Researcher: The target is a NUDIX domain-containing protein from Eubacteriales: MKEEIKEIIKPYKESYIREMRKNIGHDPLMTTACGVIIENSKGEILLQQRKDNGKWGLPGGAMEIGEKYIDAAKREVFEEVGIEVENLYLFGIYSGEDRIIVYPNNDICCVTSIIFKTTEYKGKILQETDETLRHIFFNRDTLPDEINEFDKRYIKDWKRNIAEIIIG

The starting design is a nanobody: EVQLVESGGGLVQPGRSLTLSCAASGFTISTYYFGWYRQAPGKQRELVAAIYYDETDYADSVKGRFTISRDNAKNSIYLQMNSLRPEDTALYYCAAIRSMSPNRYWGQGTQVTVSS

Here is the predicted structure of the unmutated complex.
Amino acid sequence: MKEEIKEIIKPYKESYIREMRKNIGHDPLMTTACGVIIENSKGEILLQQRKDNGKWGLPGGAMEIGEKYIDAAKREVFEEVGIEVENLYLFGIYSGEDRIIVYPNNDICCVTSIIFKTTEYKGKILQETDETLRHIFFNRDTLPDEINEFDKRYIKDWKRNIAEIIIG
Amino acid sequence: EVQLVESGGGLVQPGRSLTLSCAASGFTISTYYFGWYRQAPGKQRELVAAIYYDETDYADSVKGRFTISRDNAKNSIYLQMNSLRPEDTALYYCAAIRSMSPNRYWGQGTQVTVSS
């Protein structure tokens, strides 16, 4: 990659949305998030409780500019959970009108998500991080009530145990 | 524990000023979208002012009279309300929203009453 392009990209790697807003204002911005369904040997799903709203969801987060999907997923899990996931399989991709967010300042964001699944991980699950309160494996029949809005579809689809890759 | 706590409400006469505060604990506010909302009796909750980094926005009914600001060092968001009118009477809420998430986290609210 040419040096001039590296200089252009650099500020976006630190805060992509903030830098884009300087140029596009409130106009719609399409973004990508990556998340991971992590199952233990009992078939339970790992969910994390976020500090900012107390709701449950998958480990995951925003893909950085230039990052590969799998690398974004692994990075977010390590940052949020403290473990290294391996052998990630594509579980589903999610998009659509119900993923358009209008923020209080009239910024418009459309979130597309790439969700992976794995049963293989190494390391000790952190109890608390800068952004999460706790991490718990849940049985399919005892899922928490307070789930982040976008995560509801991922968890519903996981619970149904569908063999095909979800294209949502 | 994650909390948004509003304060600074009260009873004031028309034309006076109030400053509302929203103190956040359990998370850092610097990367979040914030909004002040209000709900008057019998009405739906409405946006009053919003802030994201240095960018602010206001409802038409308060533009020029209200100013939203934030202090990252105090982990707090403020609403300066000048030239208050009886129609500004409402329960005022602070809300936080993380980037790329539609979920809002709300405070308990602080009452502002503007009456002669």

How does it sit?

Modeller: Every structure and outcome here is a model's prediction rather than an experimental result. Numbering is sequential along each chain, not by an antibody scheme.

The binder's CDR3 loop makes much of the contact. Its Met100 lies among largely nonpolar target side chains, and its Pro102 rests against the target's Ile101, Glu149 and Phe150. From CDR1, Tyr32 and Tyr33 hydrogen-bond to the target's Asp52 and Asp107, respectively. CDR2 and a few framework residues add further contacts.

Researcher: The binder's Arg98 lies against the target's Arg50 and salt-bridges to its Asp52, while binder Tyr105 touches target Asn53. Are glycine in place of Arg98 and alanine in place of Tyr105, together in CDR3, likely to hurt?

Modeller: Yes, probably badly. The variant has no reliable placement on the target. Lost contacts and a floppier loop could explain that, but neither edit can be blamed alone.

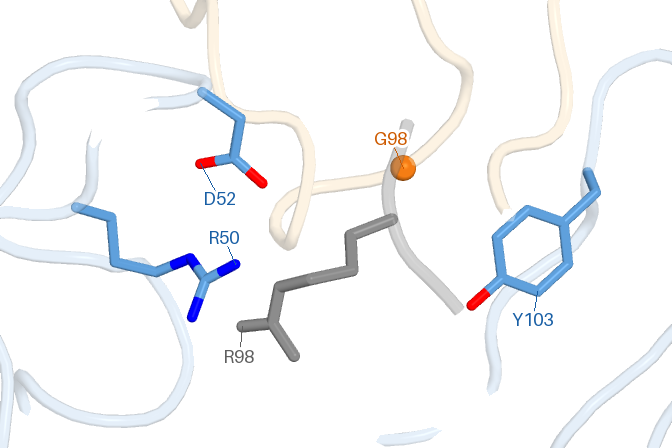
Glycine in place of Arg98, overlaid on the earlier pose, with the old side chain gray, the new residue orange and target Arg50, Asp52 and Tyr103 blue. Here and below, any dashes link polar atoms that lie close in one sampled model; only those that persist from model to model count as bonds in the text.

Researcher: Binder Tyr33 touches the target's Tyr103, Asn105 and Asp107, and binder Met100 touches the target's Ile17, Thr31, Ala33, Ala62 and Val111. With phenylalanine in place of Tyr33 and isoleucine in place of Met100, how does binding compare?

Modeller: It is predicted to be far worse, with no dependable pose. Phenylalanine lacks the hydrogen-bonding hydroxyl, and branched isoleucine may fit poorly where flexible methionine sits, though this pair cannot separate the effects.

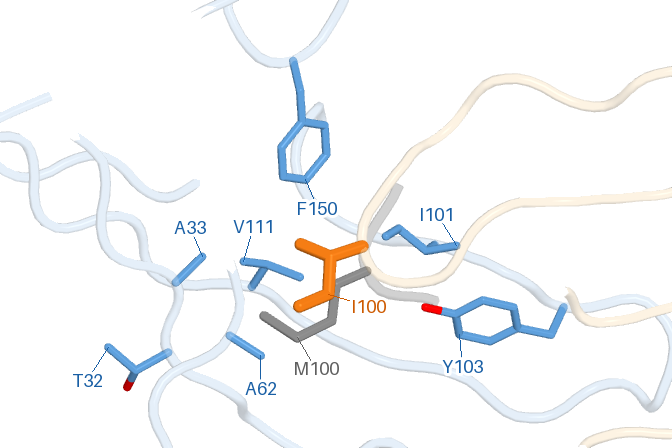
Isoleucine in place of Met100, with target Ala33, Ala62, Tyr103 and Val111.

Researcher: In CDR3, Asn103 hydrogen-bonds to the target's Asn148 and Glu149 backbone. Does aspartate in place of Asn103 cost us anything?

Modeller: No, it brings a large predicted gain, and this becomes the working design. Aspartate gives up the hydrogen bond to Asn148, but still touches both residues, keeps the backbone bond and adds a salt bridge to target Lys55. That charge pairing probably explains the gain.

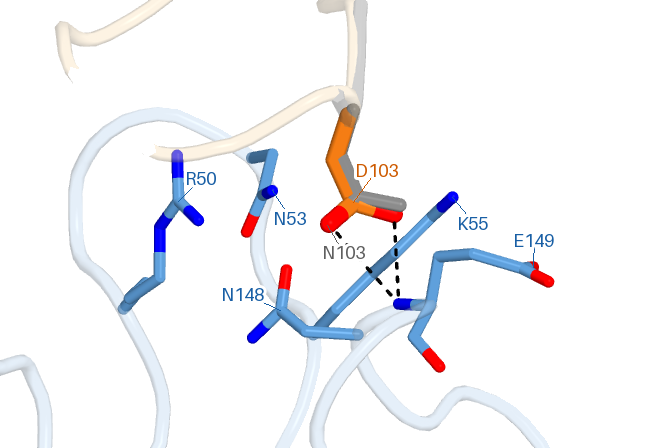
Aspartate in place of Asn103, with target Lys55, Asn148 and Glu149.

Researcher: Take methionine in place of Tyr33, the binder's hydrogen-bond partner for target Asp107. What is the consequence?

Modeller: Decline, as predicted against the working design. Methionine rests on the target's Tyr103, Pro104 and Asn105 but loses Asp107, and several contacts elsewhere shift. Nonpolar contact seems an incomplete substitute for tyrosine's hydrogen bond.

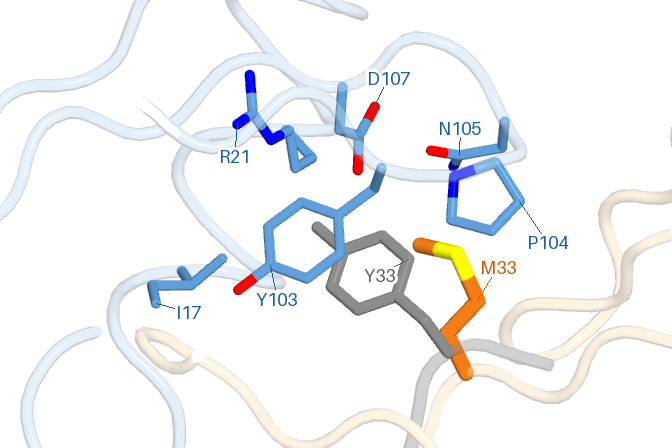
Methionine in place of Tyr33, with target Tyr103, Pro104, Asn105 and Asp107.

Researcher: In the working design, Glu55 of CDR2 hydrogen-bonds to target His26 but sits near the like charge of target Asp107. Is leucine in place of Glu55 expected to increase affinity?

Modeller: No, a decrease is expected. Leucine removes the repulsion and touches target Arg21, and nearby binder residues gain contacts, but its side chain cannot hydrogen-bond. A polar group appears to be worth more here.

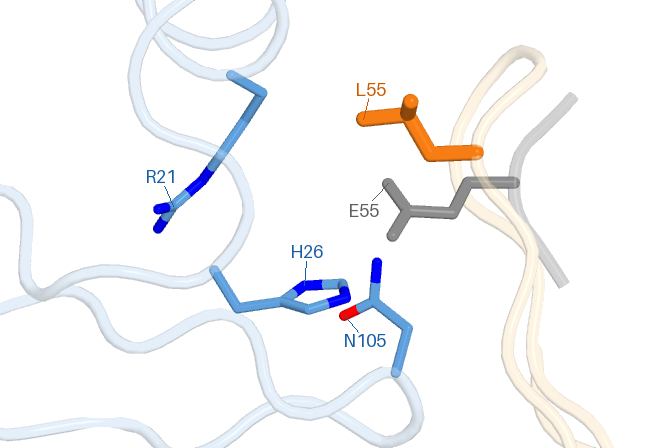
Leucine in place of Glu55, with target Arg21, His26 and Asn105.

Researcher: The binder's Tyr105 now leans on the target's Asp52 and Asn53. What is the effect of asparagine in place of Tyr105?

Modeller: Positive, by prediction, and the edit joins the working design. Asparagine stays against Asn53 and adds a hydrogen bond to the Asp52 backbone. A small amide may suit this polar target loop better than a bulky ring.

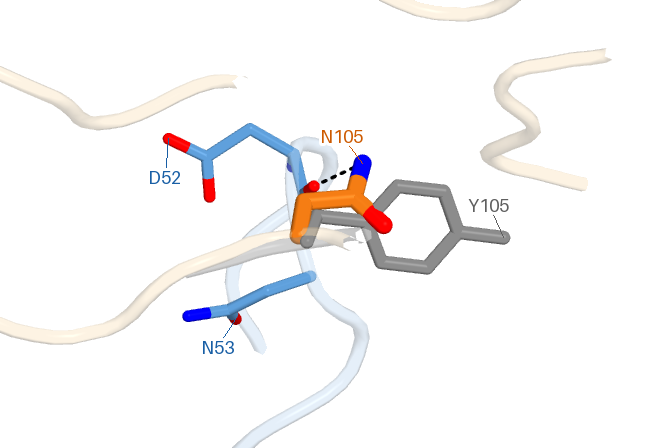
Asparagine in place of Tyr105, with target Asp52 and Asn53.

Researcher: Binder Asp103 pairs with target Lys55 and bonds to the target's Glu149 backbone. Is serine in place of Asp103 likely to hurt?

Modeller: Yes, predicted binding falls steeply, and no trustworthy pose emerges. Serine is uncharged and shorter, so it cannot form the salt bridge and may not reach the backbone either.

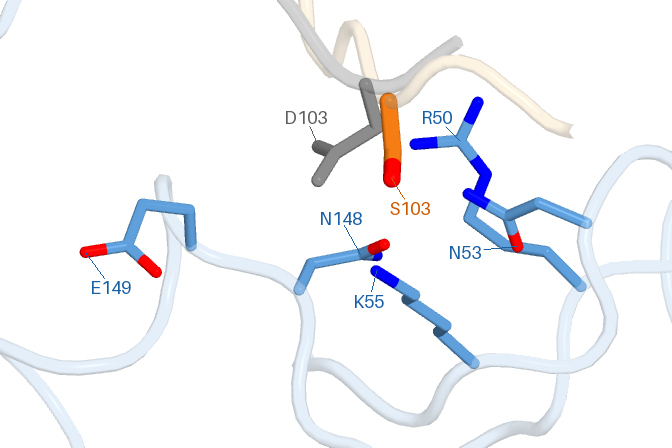
Serine in place of Asp103, with target Lys55, Asn148 and Glu149.

Researcher: Ile97 in CDR3 sits against the target's Tyr103 and Pro104. With lysine in place of Ile97, how does the variant compare with the working design?

Modeller: It is computed to bind far worse, and its position on the target is uncertain. The likely trouble is putting a charge against two rings that favor nonpolar contact.

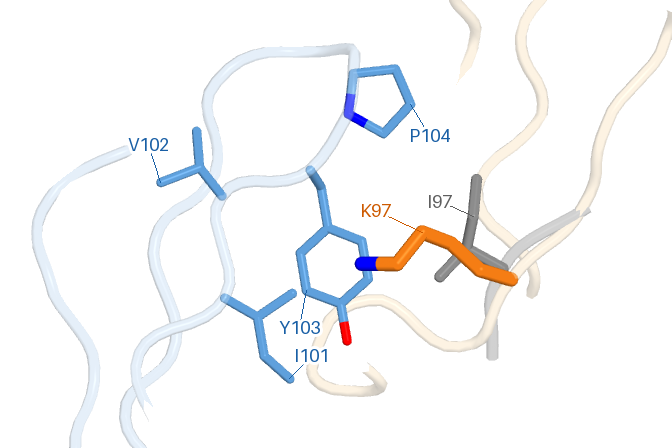
Lysine in place of Ile97, overlaid on the earlier pose, with target Tyr103 and Pro104.

Researcher: Binder Tyr33 bonds to target Asp107, while Asp57 in CDR2 only grazes target Asn106. Do phenylalanine in place of Tyr33 and leucine in place of Asp57 cost us anything?

Modeller: Yes, modelled binding drops. Leucine settles against the target's Asn105 and Asn106, and phenylalanine keeps the ring contacts without the hydrogen bond. That missing bond is a plausible cause, but leucine's share is unknown.

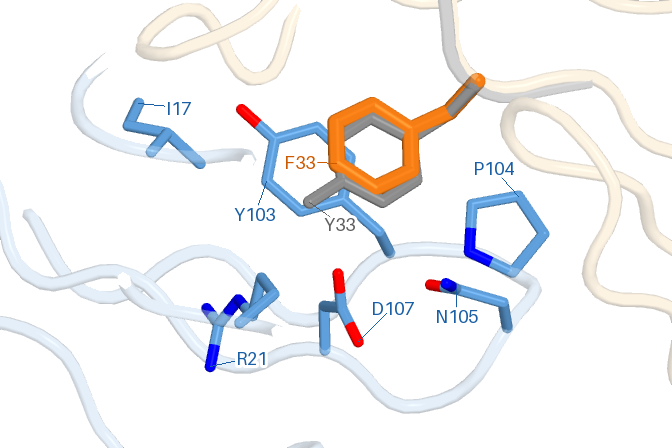
Phenylalanine in place of Tyr33, with target Tyr103, Asn105 and Asp107.

Researcher: Tyr53 in CDR2 rests on Arg18, in a target helix. How would you sum up lysine in place of Tyr53?

Modeller: As a predicted decline. Lysine still touches Arg18, but a positive side chain is probably a poorer neighbor for arginine than an aromatic ring is.

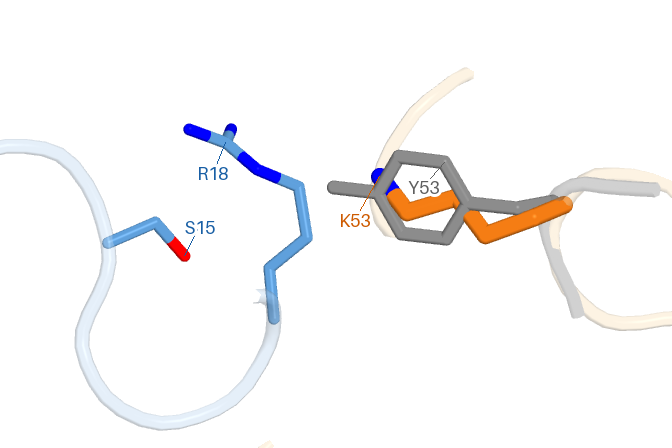
Lysine in place of Tyr53, with target Ser15 and Arg18.

Researcher: Phe34 in CDR1 just brushes target Pro104. Should isoleucine in place of Phe34 increase affinity?

Modeller: No, essentially no change is expected, so the working design keeps phenylalanine. Isoleucine makes equally scant contact, which suggests that neither contributes much directly.

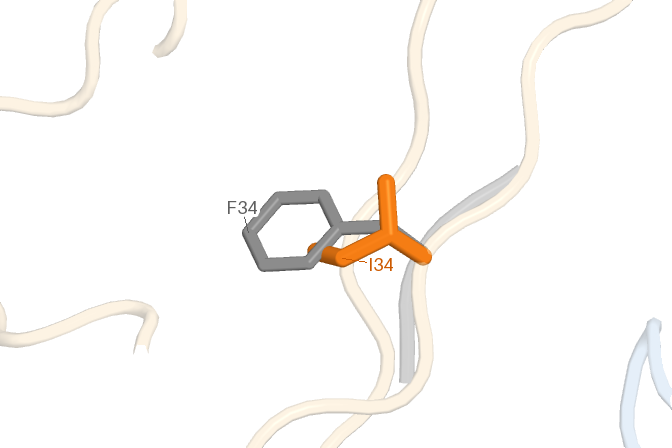
Isoleucine in place of Phe34, with no target residue close enough to draw.

Researcher: Binder Arg98 pairs with target Asp52 but lies beside the positive target Arg50. What is the effect of aspartate in place of Arg98?

Modeller: Negative, in the prediction. Aspartate salt-bridges to Arg50 but now faces the like charge of Asp52. Its backbone hydrogen bond to target Tyr103 persists and binder Ser99 gains one too, while binder Ser101 loses its bond to Arg50. Reversing the charge seems to trade away the more useful pairing.

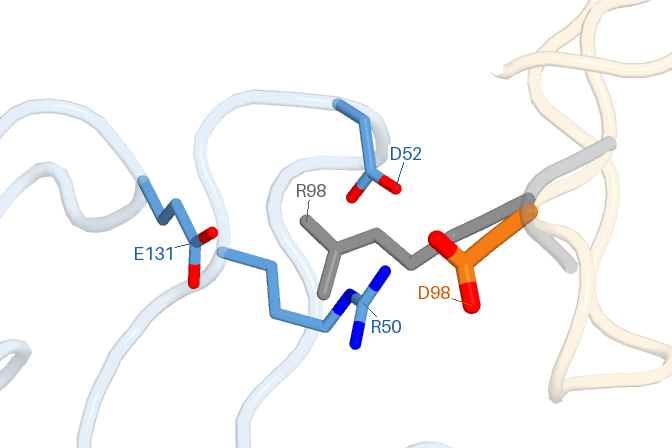
Aspartate in place of Arg98, with target Arg50, Asp52 and Glu131.

Researcher: Return to binder Tyr33, against the target's Tyr103, Asn105 and Asp107. Is phenylalanine in place of Tyr33 likely to hurt on its own?

Modeller: Yes, weaker binding is predicted. The ring keeps those neighbors but loses the hydrogen bond to Asp107. Since only the hydroxyl is removed, this is the cleanest sign that the bond matters. It also suggests that isoleucine at binder position 100 contributes to the much larger drop when paired with this edit, although the backgrounds differ.

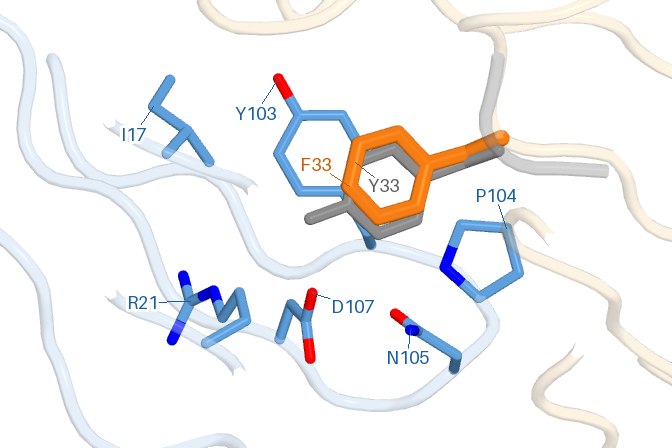
Phenylalanine in place of Tyr33, with target Tyr103, Pro104, Asn105 and Asp107.

Researcher: Binder Asp103 engages the target's Lys55, Asn148 and Glu149. How does valine in place of Asp103 compare?

Modeller: It is expected to bind far worse and cannot be placed with confidence. Valine's side chain offers neither a charge nor a hydrogen bond, which probably leaves this polar patch unsatisfied.

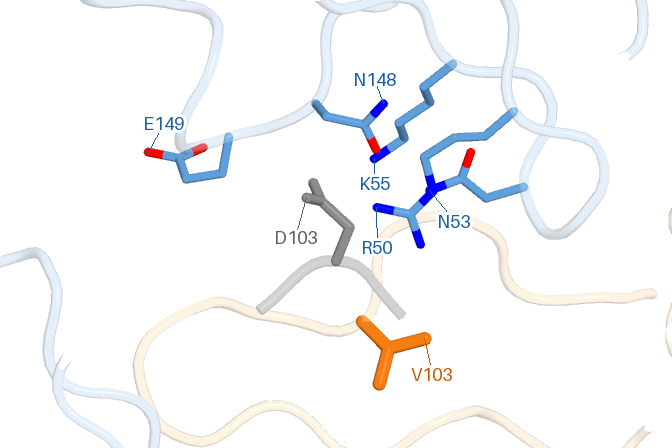
Valine in place of Asp103, overlaid on the earlier pose, with target Lys55, Asn148 and Glu149.

Researcher: Binder Tyr33 bonds to target Asp107, and binder Met100 nestles by target Ala62 and Val111. Is there any cost to glutamate in place of Tyr33 with phenylalanine in place of Met100?

Modeller: Yes, a large predicted loss, with no credible pose to inspect. Glutamate may repel Asp107, and a rigid ring may crowd methionine's site. Either or both could be responsible.

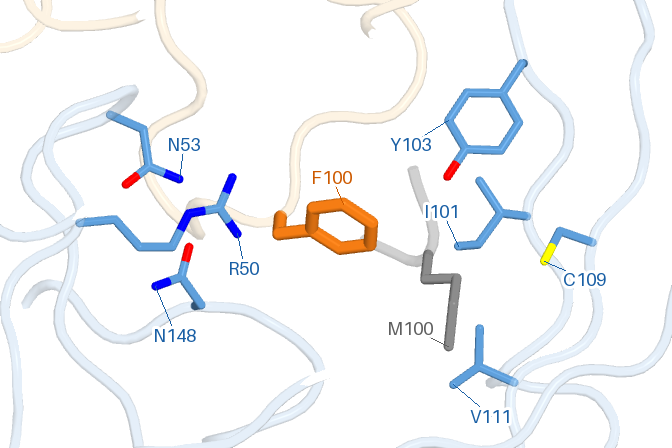
Phenylalanine in place of Met100, overlaid on the earlier pose, with target Ile101, Tyr103, Cys109 and Val111.

Researcher: What verdict describes arginine in place of Tyr33, whose ring lies along the target's Tyr103, Asn105 and Asp107?

Modeller: Decline, and the predicted drop is severe. Arginine might in principle pair with Asp107, but the pose is too uncertain to show contacts. Perhaps a long, charged side chain cannot reproduce the ring's fit.

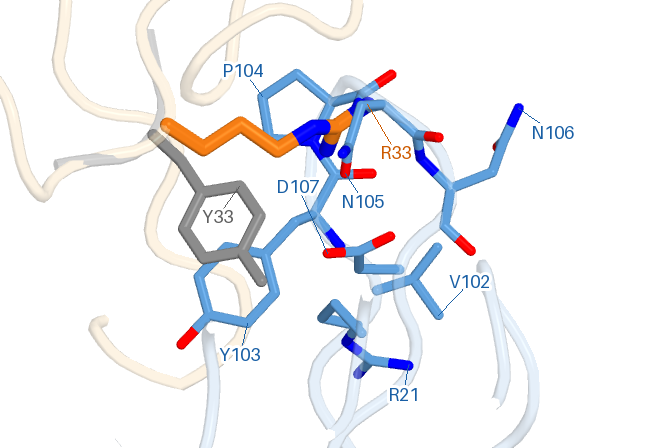
Arginine in place of Tyr33, overlaid on the earlier pose, with target Arg21, Tyr103 and Asp107.

Researcher: Binder Glu55 remains near target Asp107, and Ser99 in CDR3 hardly reaches the target's Ile17 and Tyr103. Are aspartate in place of Glu55 and proline in place of Ser99 expected to increase affinity?

Modeller: Yes, an increase is expected, and both are kept. Aspartate hydrogen-bonds to target Asn105, though it is still near Asp107. Proline makes as little contact as serine but might stiffen the loop. Neither edit can take the credit alone.

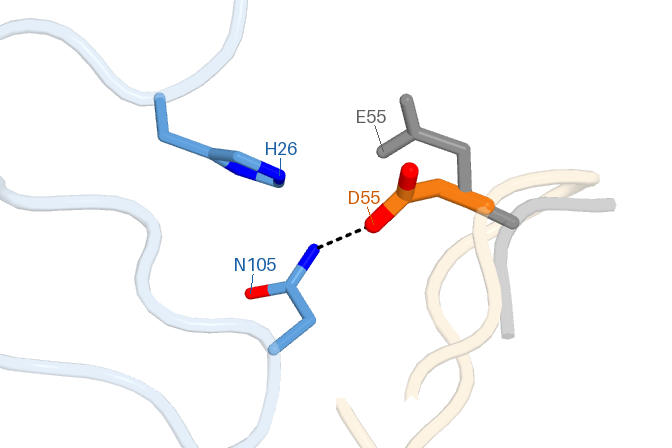
Aspartate in place of Glu55, with target His26 and Asn105.

Researcher: Which design ranks highest overall?

Modeller: The one with Asp55, Pro99, Asp103 and Asn105 in the binder. It has a confidently modelled interface and is predicted to bind far better than the start: EVQLVESGGGLVQPGRSLTLSCAASGFTISTYYFGWYRQAPGKQRELVAAIYYDDTDYADSVKGRFTISRDNAKNSIYLQMNSLRPEDTALYYCAAIRPMSPDRNWGQGTQVTVSS

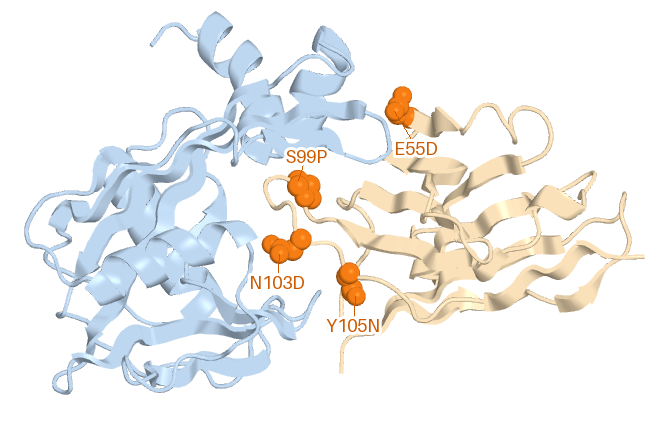
The final complex, with the target pale blue, the binder pale orange and side chains that differ from the start as orange spheres.

Researcher: What does this target want from a binder?

Modeller: In CDR3, the predictions favor aspartate at 103, facing target Lys55, and arginine at 98 with asparagine at 105, both engaging target Asp52. They favor nonpolar isoleucine at 97 and methionine at 100, though the case for methionine rests on its contacts and on paired edits.

Elsewhere in the binder, they favor tyrosine at 33, with its hydroxyl reaching target Asp107, and tyrosine at 53 against target Arg18. Binder position 55 appears to prefer a hydrogen-bonding side chain, with aspartate doing best alongside proline at 99.

They argue against serine or valine at binder position 103, lysine at 97 or 53, leucine at 55 and charge reversal at 98. Every replacement examined for the binder's Tyr33 also ranks lower, with arginine the most damaging as a single edit.